# Side-chain replacements in a nanobody against an acyl carrier protein

The target is an acyl carrier protein from Streptomyces. The site under study is a patch of helices and loops that mixes nonpolar side chains with charged ones. The structures and outcomes described here all come from computational prediction at the binding interface, and none is measured.

Target sequence: MPTDTEPAMPTDSGVPTDAEPVDSRSMAVDCGSMAVDVARIVADLLDVDQAGLTPATLLADIEGWDSVNQLRLLLHLERDLSAPLDYDRFLSAASLADLVLLARHTAAGTA

Starting nanobody sequence: EVQLVESGGGVVQPGGSLRLSCVASRILSIFGSMAWYRQTPGNQRDWLATINFDGDALYADSVKGRFTVSRDNAKNTVYLQMNSLRPEDTALYYCRDLFNAYWGQGTLVTVSS

Structure prediction before any mutation:
């Protein structure tokens, strides 16, 4: 592309040619004055090590995942986002990336 | 049962582009996400990108800005547009149906001069 954006010169002030992109690992979603860190919420809820969670992680593969904890996760995410999540999309989320994308969508609609 | 078929791999020079396709044998779930991975010999499959049904996508940092995932739900197809390819992008590329946990067979991309 002529507007060439090499590796994410994205704003970013950052130097994207290097490992700065680790912020996707935190899976944080900006919701105004605070970031909502999806991976940290999941790790705290299920009592697992956040370092082992990535956007590719399937929820069903995380120790302790079940329907009760799914509901608890919904409530924690909605509280931290200060907004309701689309329930059908939340139920269809298979991975942490799905949750990040849903949270981003929700935060953008409430800003 | 769902079969996923990747295509579009091949040999390109560094700096080149390729577009991969992943076609599903039947309609994917309207809520399901698809993901692209790649694998080099001796390593686990690395996640590259996830795209949800609505077309929103999240990318691994190693490919952000160079790769773009998209989908055509009417054709049950997901695409991976790869630009600015580098020798380290040489790998077997897979798509995955995250809802049903199915993998495709993979398509080989070789970036070499």
């Amino acid at each position: 592309m002529p507007t060439d954006t090499e590796p994410a010169m994205p704003t970013d002030s950052g130097v994207p040619t290097d490992a700065e992109p680790v912020d996707s690992r935190s899976m944080a979603v900006d919701c105004g004055s605070m970031a909502v860190d999806v991976a940290r919420i999941v790790a705290d809820l299920l009592d697992v090590d956040q370092a082992g969670l990535t956007p590719a992680t399937l929820l069903a593969d995380i120790e302790g995942w079940d329907s009760v904890n799914q509901l608890r996760l919904l409530l924690h995410l909605e509280r931290d986002l200060s907004a309701p999540l689309d329930y059908d999309r939340f139920l269809s989320a298979a991975s942490l990336a799905d949750l990040v994308l849903l949270a981003r969508h929700t935060a953008a609609g409430t800003a | 049962e769902v079969q996923l078929v990747e295509s579009g791999g091949g040999v390109v020079q560094p700096g080149g582009s390729l577009r991969l396709s992943c076609v599903a044998s039947r309609i994917l779930s309207i809520f399901g996400s698809m993901a692209w991975y790649r694998q080099t010999p001796g390593n686990q499959r690395d996640w590259l990108a996830t795209i949800n049904f609505d077309g929103d996508a999240l990318y691994a940092d190693s490919v952000k800005g160079r790769f773009t995932v998209s989908r055509d739900n009417a054709k049950n197809t997901v695409y991976l547009q790869m630009n600015s390819l580098r020798p380290e992008d040489t790998a077997l590329y897979y798509c995955r149906d995250l809802f049903n946990a199915y993998w495709g067979q993979g398509t080989l991309v070789t970036v070499s001069s």

Residues are numbered sequentially along each chain, without an antibody numbering scheme.

In the starting model, binder F31 in CDR1 rests against target D88 and S92, and binder S33 hydrogen-bonds to target D98. In CDR2, binder T50 meets target A97, binder N52 meets target L101, binder D54 forms a salt bridge with target R89, and binder L58 lies against target P55, A97, V100 and L101. Framework W47 of the binder covers target P55 and A56.

Each candidate makes one replacement in the best design so far and is compared with it.

## D to I at position 56

Q: Could D to I at position 56 weaken the interaction with the target?

A: Yes, it is predicted to weaken it greatly. Binder D56, in CDR2, only grazes target L101, and with isoleucine the complex has no reliable placement. So light a contact does not explain the loss, though aspartate may help shape the loop. The starting design stays.

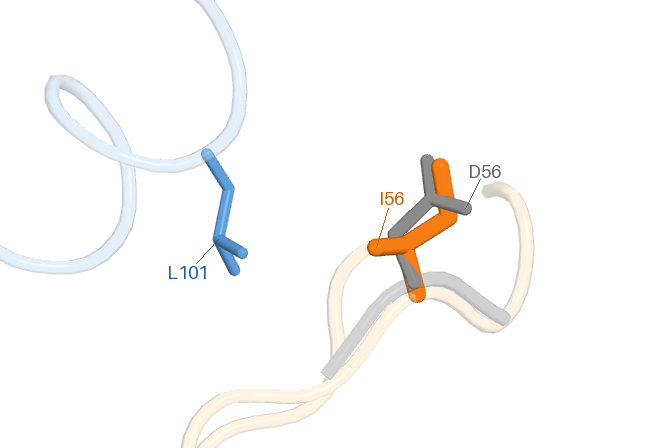
D to I at position 56 beside target L101, with the old side chain gray, the new one orange and the target's residues blue. In every panel, a dashed line is a polar contact in that particular model; the discussion ignores those that don't recur across predictions.

## I to R at position 30

Q: Is the variant with I to R at position 30 expected to bind less or more avidly than the best design so far?

A: More avidly, in the model. Neither side chain at this CDR1 position holds a lasting contact with the target, so direct contacts do not explain the gain. The binder does shift, and a positive charge may suit an acidic target. R30 is carried forward.

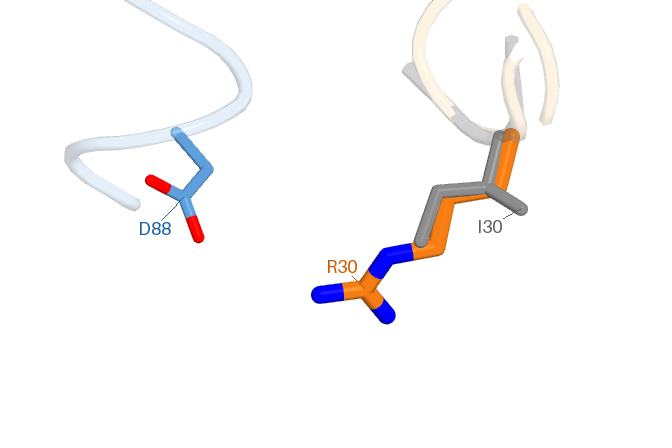
I to R at position 30 with target D88, the old binder laid onto the new pose.

## L to I at position 58

Q: Does L to I at position 58 improve complementarity at the interface?

A: No, predicted binding worsens. Binder L58, in CDR2, lies against target P55, A97, V100 and L101. Isoleucine loses V100 while keeping the others, and the binder moves. Branching closer to the backbone probably fits this nonpolar patch less well. L58 stays.

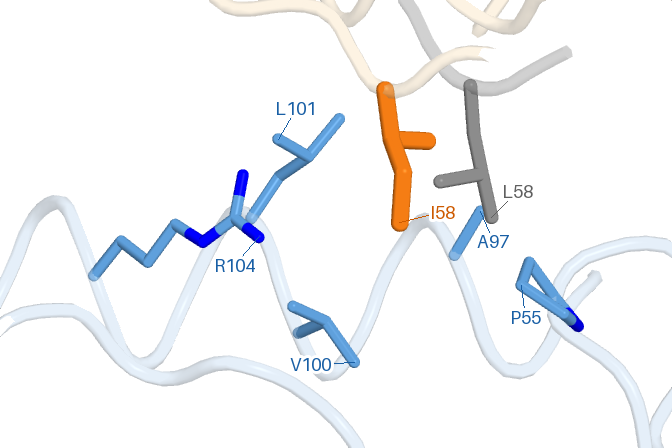
L to I at position 58 with target P55, A97, V100, L101 and R104.

## F to M at position 31

Q: What does F to M at position 31 do to binding?

A: It leaves predicted binding about the same. Binder F31, in CDR1, now rests on target D88, R89 and S92, whereas methionine settles on none of them. The pose changes, bringing binder D61 near the like-charged target D23. The contacts do not explain why this costs so little. F31 is retained.

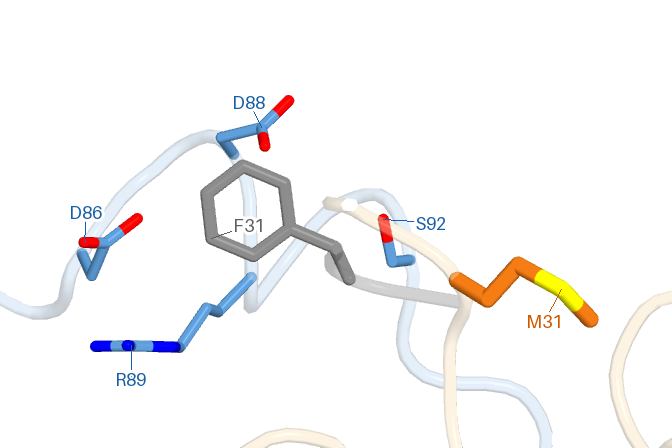
F to M at position 31 with target D86, D88, R89 and S92.

## A to V at position 101

Q: How is binding affected by A to V at position 101?

A: Negatively, according to the prediction. Neither alanine nor valine at this CDR3 position makes a persistent contact, and the binder shifts. The contacts offer no explanation, but valine may add bulk near the backbone without reaching the target. The replacement is dropped.

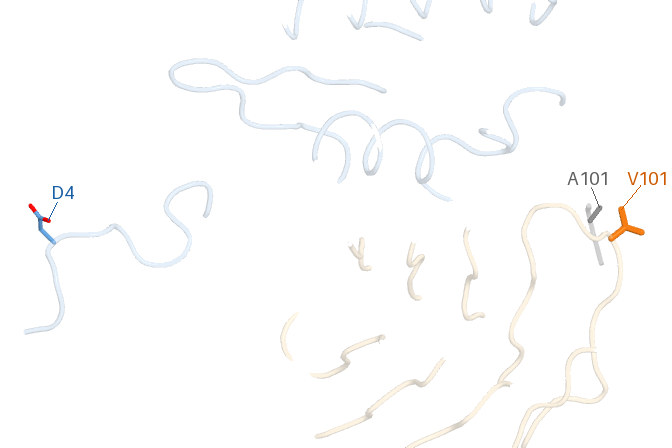
A to V at position 101 with target D4.

## L to P at position 58

Q: Does the binder bind the target better with L to P at position 58?

A: No, it is predicted to bind far worse. Leucine's contacts with target P55, A97, V100 and L101 give way to a complex that cannot be modelled with confidence. Proline lacks leucine's reach and constrains the backbone, and either could spoil the fit. L58 stays.

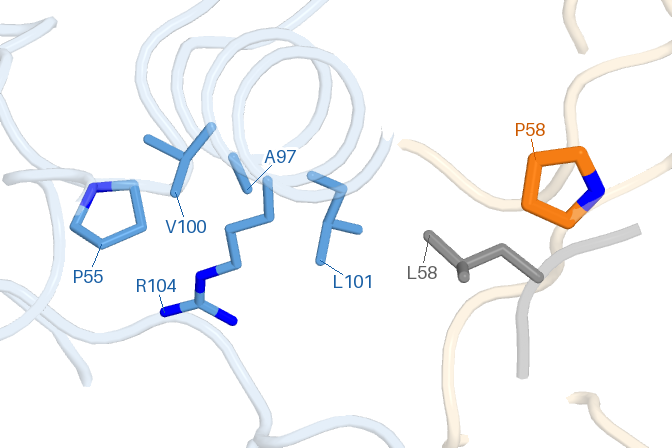
L to P at position 58 with target P55, A97, V100, L101 and R104.

## D to S at position 54

Q: Could D to S at position 54 weaken the interaction with the target?

A: Yes, the computed loss is large. Binder D54, in CDR2, forms a salt bridge with target R89. Serine is short and uncharged, and no dependable pose emerges with it. This suggests that the charge pair helps anchor the binder. D54 is kept.

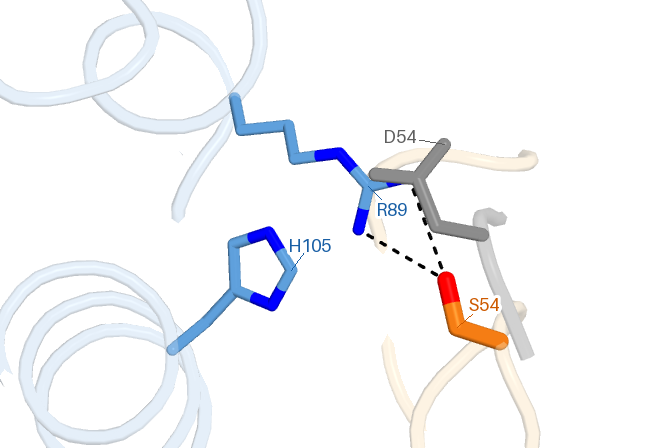
D to S at position 54 with target R89 and H105.

## A to M at position 101

Q: Does the variant with A to M at position 101 bind less or more avidly than the best design so far?

A: It is predicted to bind more avidly. Where alanine has no stable contact, binder M101 reaches from CDR3 to target L58. The pose adjusts, and binder N52 eases away from target L101. A long, flexible, nonpolar side chain apparently spans a gap that alanine and valine cannot. M101 is carried forward.

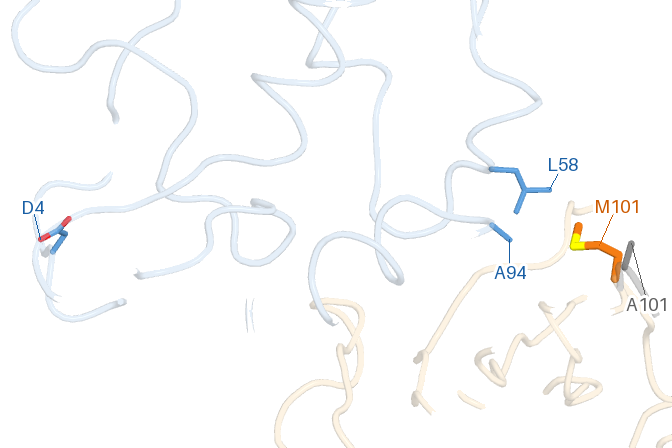
A to M at position 101 with target D4, L58 and A94.

## F to D at position 53

Q: Does F to D at position 53 improve complementarity at the interface?

A: No, modelled binding worsens sharply. Binder F53, in CDR2, brushes target R89. Aspartate makes no lasting contact despite its opposite charge, although binder N52 regains target L101. These small changes hardly account for the loss; the ring may support the loop. F53 stays.

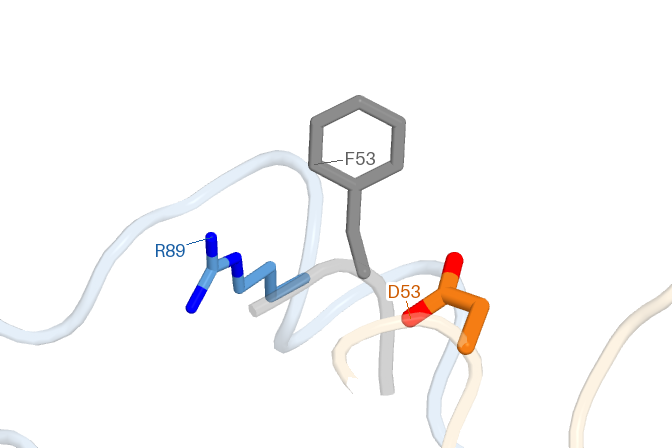
F to D at position 53 with target R89.

## F to Y at position 31

Q: What does F to Y at position 31 do to binding?

A: It enhances predicted binding. At this stage binder F31 lies against target D88, and tyrosine does the same. Its added hydroxyl may suit the polar surroundings, but the unchanged contacts leave the cause open. Y31 joins the best design so far.

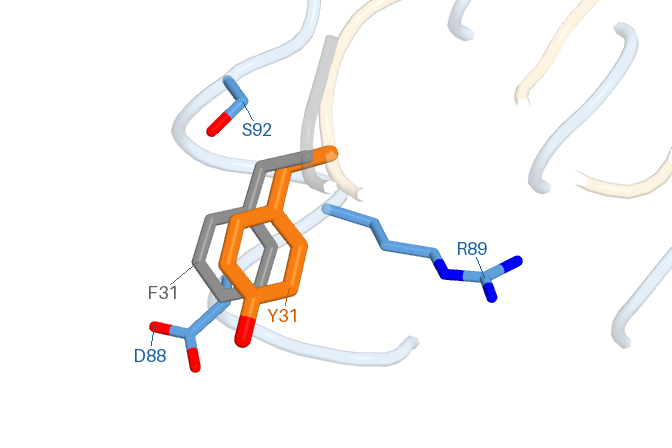
F to Y at position 31 with target D88, R89 and S92.

## D to E at position 54

Q: How is binding affected by D to E at position 54?

A: Hardly at all, in the model. Glutamate keeps the salt bridge that aspartate makes with target R89. Taken with the serine result, this suggests that negative charge matters more here than exact length. D54 remains.

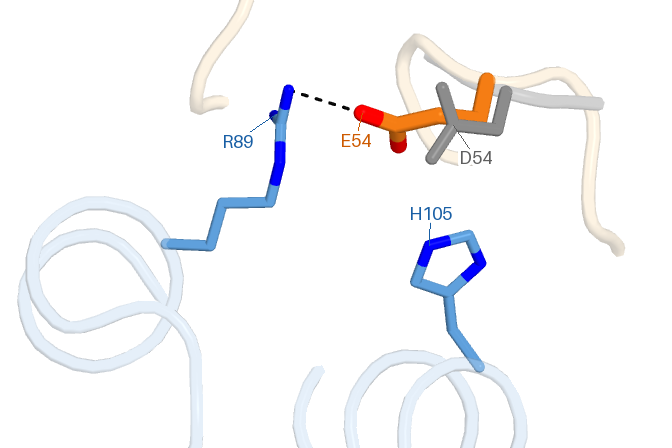
D to E at position 54 with target R89 and H105.

## N to L at position 52

Q: Does the binder bind the target better with N to L at position 52?

A: No, predicted binding is much worse. Binder N52, in CDR2, now only skims target L101. Leucine might seem a natural partner for that residue, yet its pose is uncertain. Asparagine's polar amide may help hold the loop in shape. N52 is retained.

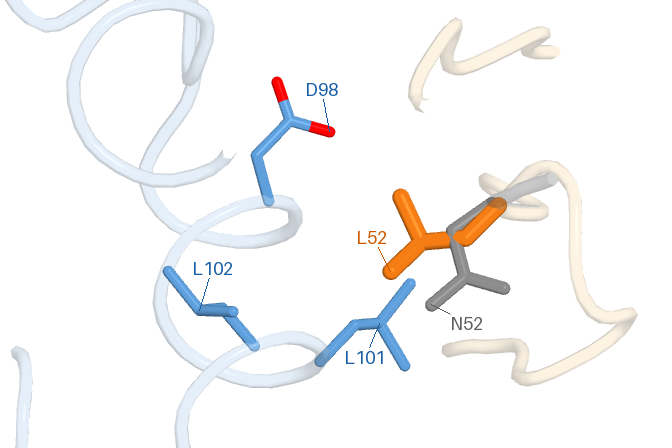
N to L at position 52 with target D98, L101 and L102, the variant laid onto the earlier design's pose.

## L to H at position 98

Q: Could L to H at position 98 weaken the interaction with the target?

A: Yes, it is expected to weaken it severely. Binder L98, in CDR3, lightly touches target A94, S95 and D98. Histidine grazes target L58, A94 and S95 instead, and the binder moves. A flat, polar ring probably fills this space less well than leucine. L98 stays.

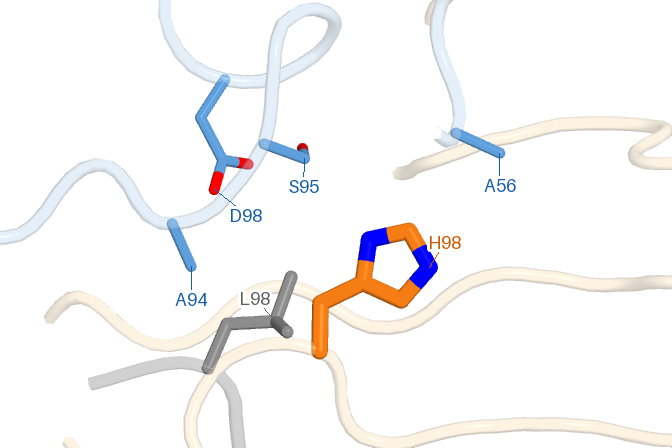
L to H at position 98 with target A56, A94, S95 and D98.

## R to N at position 96

Q: Does the variant with R to N at position 96 bind less or more avidly than the best design so far?

A: Far less avidly, by prediction. Binder R96, at the base of CDR3, just reaches target L58, while the shorter asparagine holds no contact. As the pose changes, binder Y31 loses target D88 and binder N52 regains target L101. Arginine may help set the binder's orientation, and it is kept.

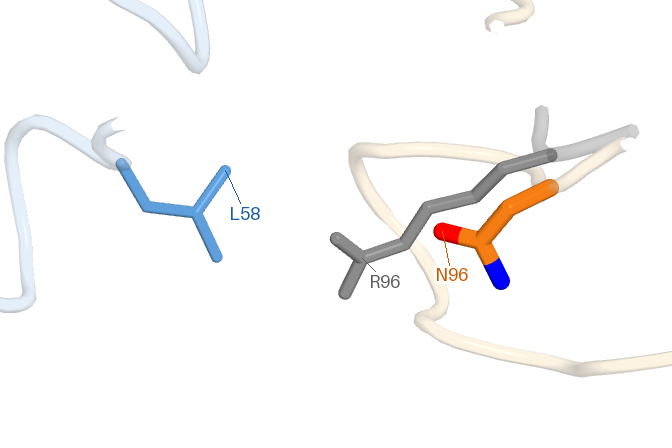
R to N at position 96 with target L58.

## Y to V at position 31

Q: Does Y to V at position 31 improve complementarity at the interface?

A: No, computed binding worsens. Binder Y31 rests on target D88, whereas valine meets target R89 and S92. Since methionine is tolerated earlier without any firm contact, losing D88 is unlikely to be the whole reason. A short, branched side chain may suit this part of CDR1 poorly. Y31 stays.

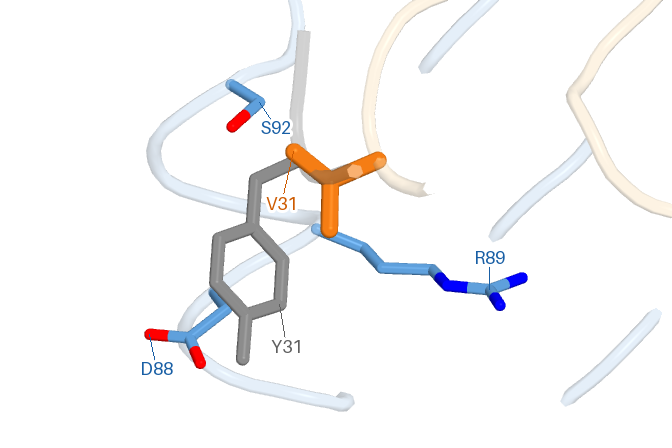
Y to V at position 31 with target D88, R89 and S92.

## D to N at position 56

Q: What does D to N at position 56 do to binding?

A: It greatly impairs predicted binding. Binder D56 now grazes target L101 and H105, and asparagine keeps only the touch on L101. Asparagine has nearly the same shape but no charge, so this result and the isoleucine one suggest that the carboxylate matters. D56 remains.

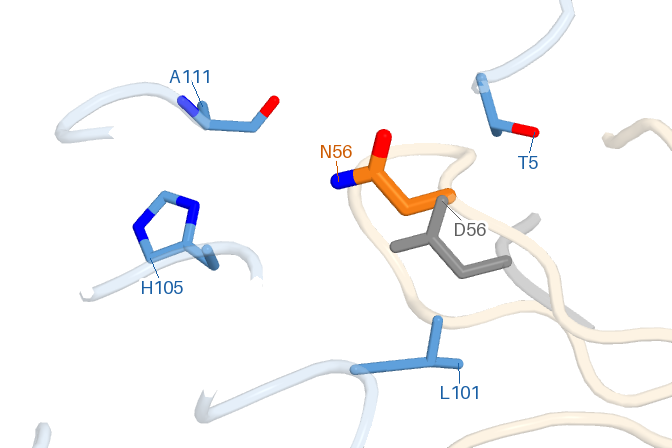
D to N at position 56 with target T5, L101, H105 and A111.

## S to T at position 33

Q: How is binding affected by S to T at position 33?

A: Very negatively, in the model. Binder S33, in CDR1, hydrogen-bonds to target D98. Threonine also has a hydroxyl, but it yields no trustworthy arrangement of the complex. Its extra methyl group may crowd a tight spot. S33 is kept.

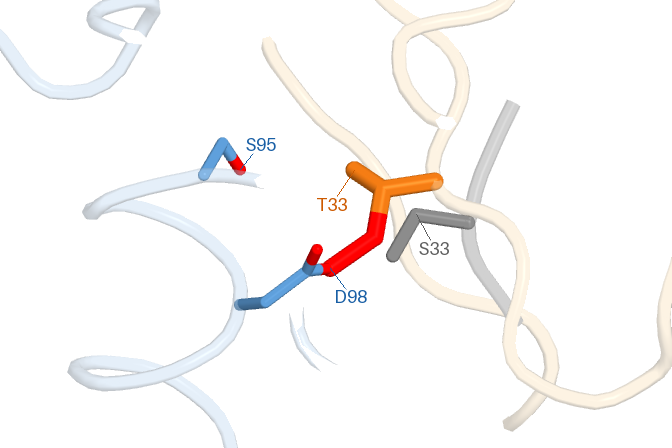
S to T at position 33 with target S95 and D98.

## F to R at position 99

Q: Does the binder bind the target better with F to R at position 99?

A: No, it is predicted to bind far worse. Both side chains lie against target S92 from CDR3, but with arginine the binder shifts and its M101 loses target L58. The aromatic ring may seat the loop in a way that a flexible, charged chain cannot. F99 stays.

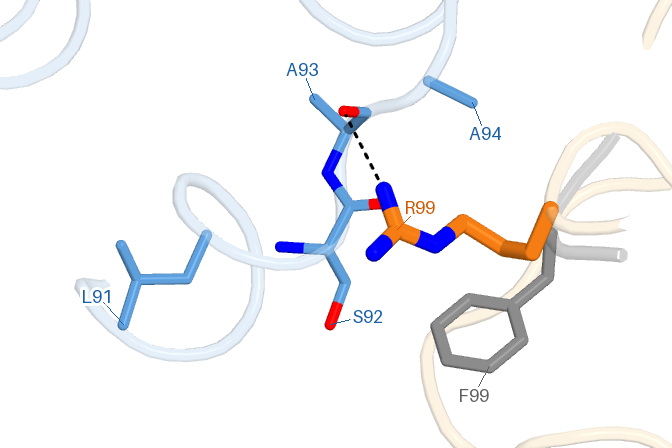
F to R at position 99 with target L91, S92, A93 and A94, the old binder laid onto the new pose.

## The best design overall

The best design carries I to R at position 30, F to Y at position 31 and A to M at position 101. It is predicted to bind far better than the start, and its interface is modelled with confidence.

Final nanobody sequence: EVQLVESGGGVVQPGGSLRLSCVASRILSRYGSMAWYRQTPGNQRDWLATINFDGDALYADSVKGRFTVSRDNAKNTVYLQMNSLRPEDTALYYCRDLFNMYWGQGTLVTVSS

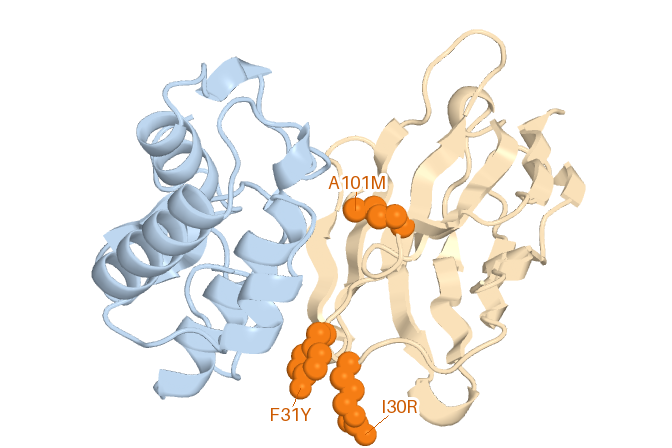
The whole final complex, with the target pale blue, the binder pale orange and the side chains that differ from the start as orange spheres.

## What this target wants from a binder

The predictions favor leucine at binder position 58, against the patch formed by target P55, A97, V100 and L101. Binder W47 and T50 also cover this area, though neither is varied here. For the polar contacts, they favor an acidic residue at binder position 54, opposite target R89, and serine at binder position 33, bonded to target D98.

Around these, the models prefer binder Y31 against target D88, binder F99 against target S92, and the long binder M101 reaching target L58. They also favor binder R30, although it has no lasting contact.

The predictions argue against side chains that branch next to the backbone at binder positions 31, 33, 58 and 101, proline at 58, arginine at 99, and removal of the negative charge at 54 or 56. They also favor keeping binder N52, F53, R96 and L98, which touch the target only lightly, yet lose much predicted binding with the replacement tried at each.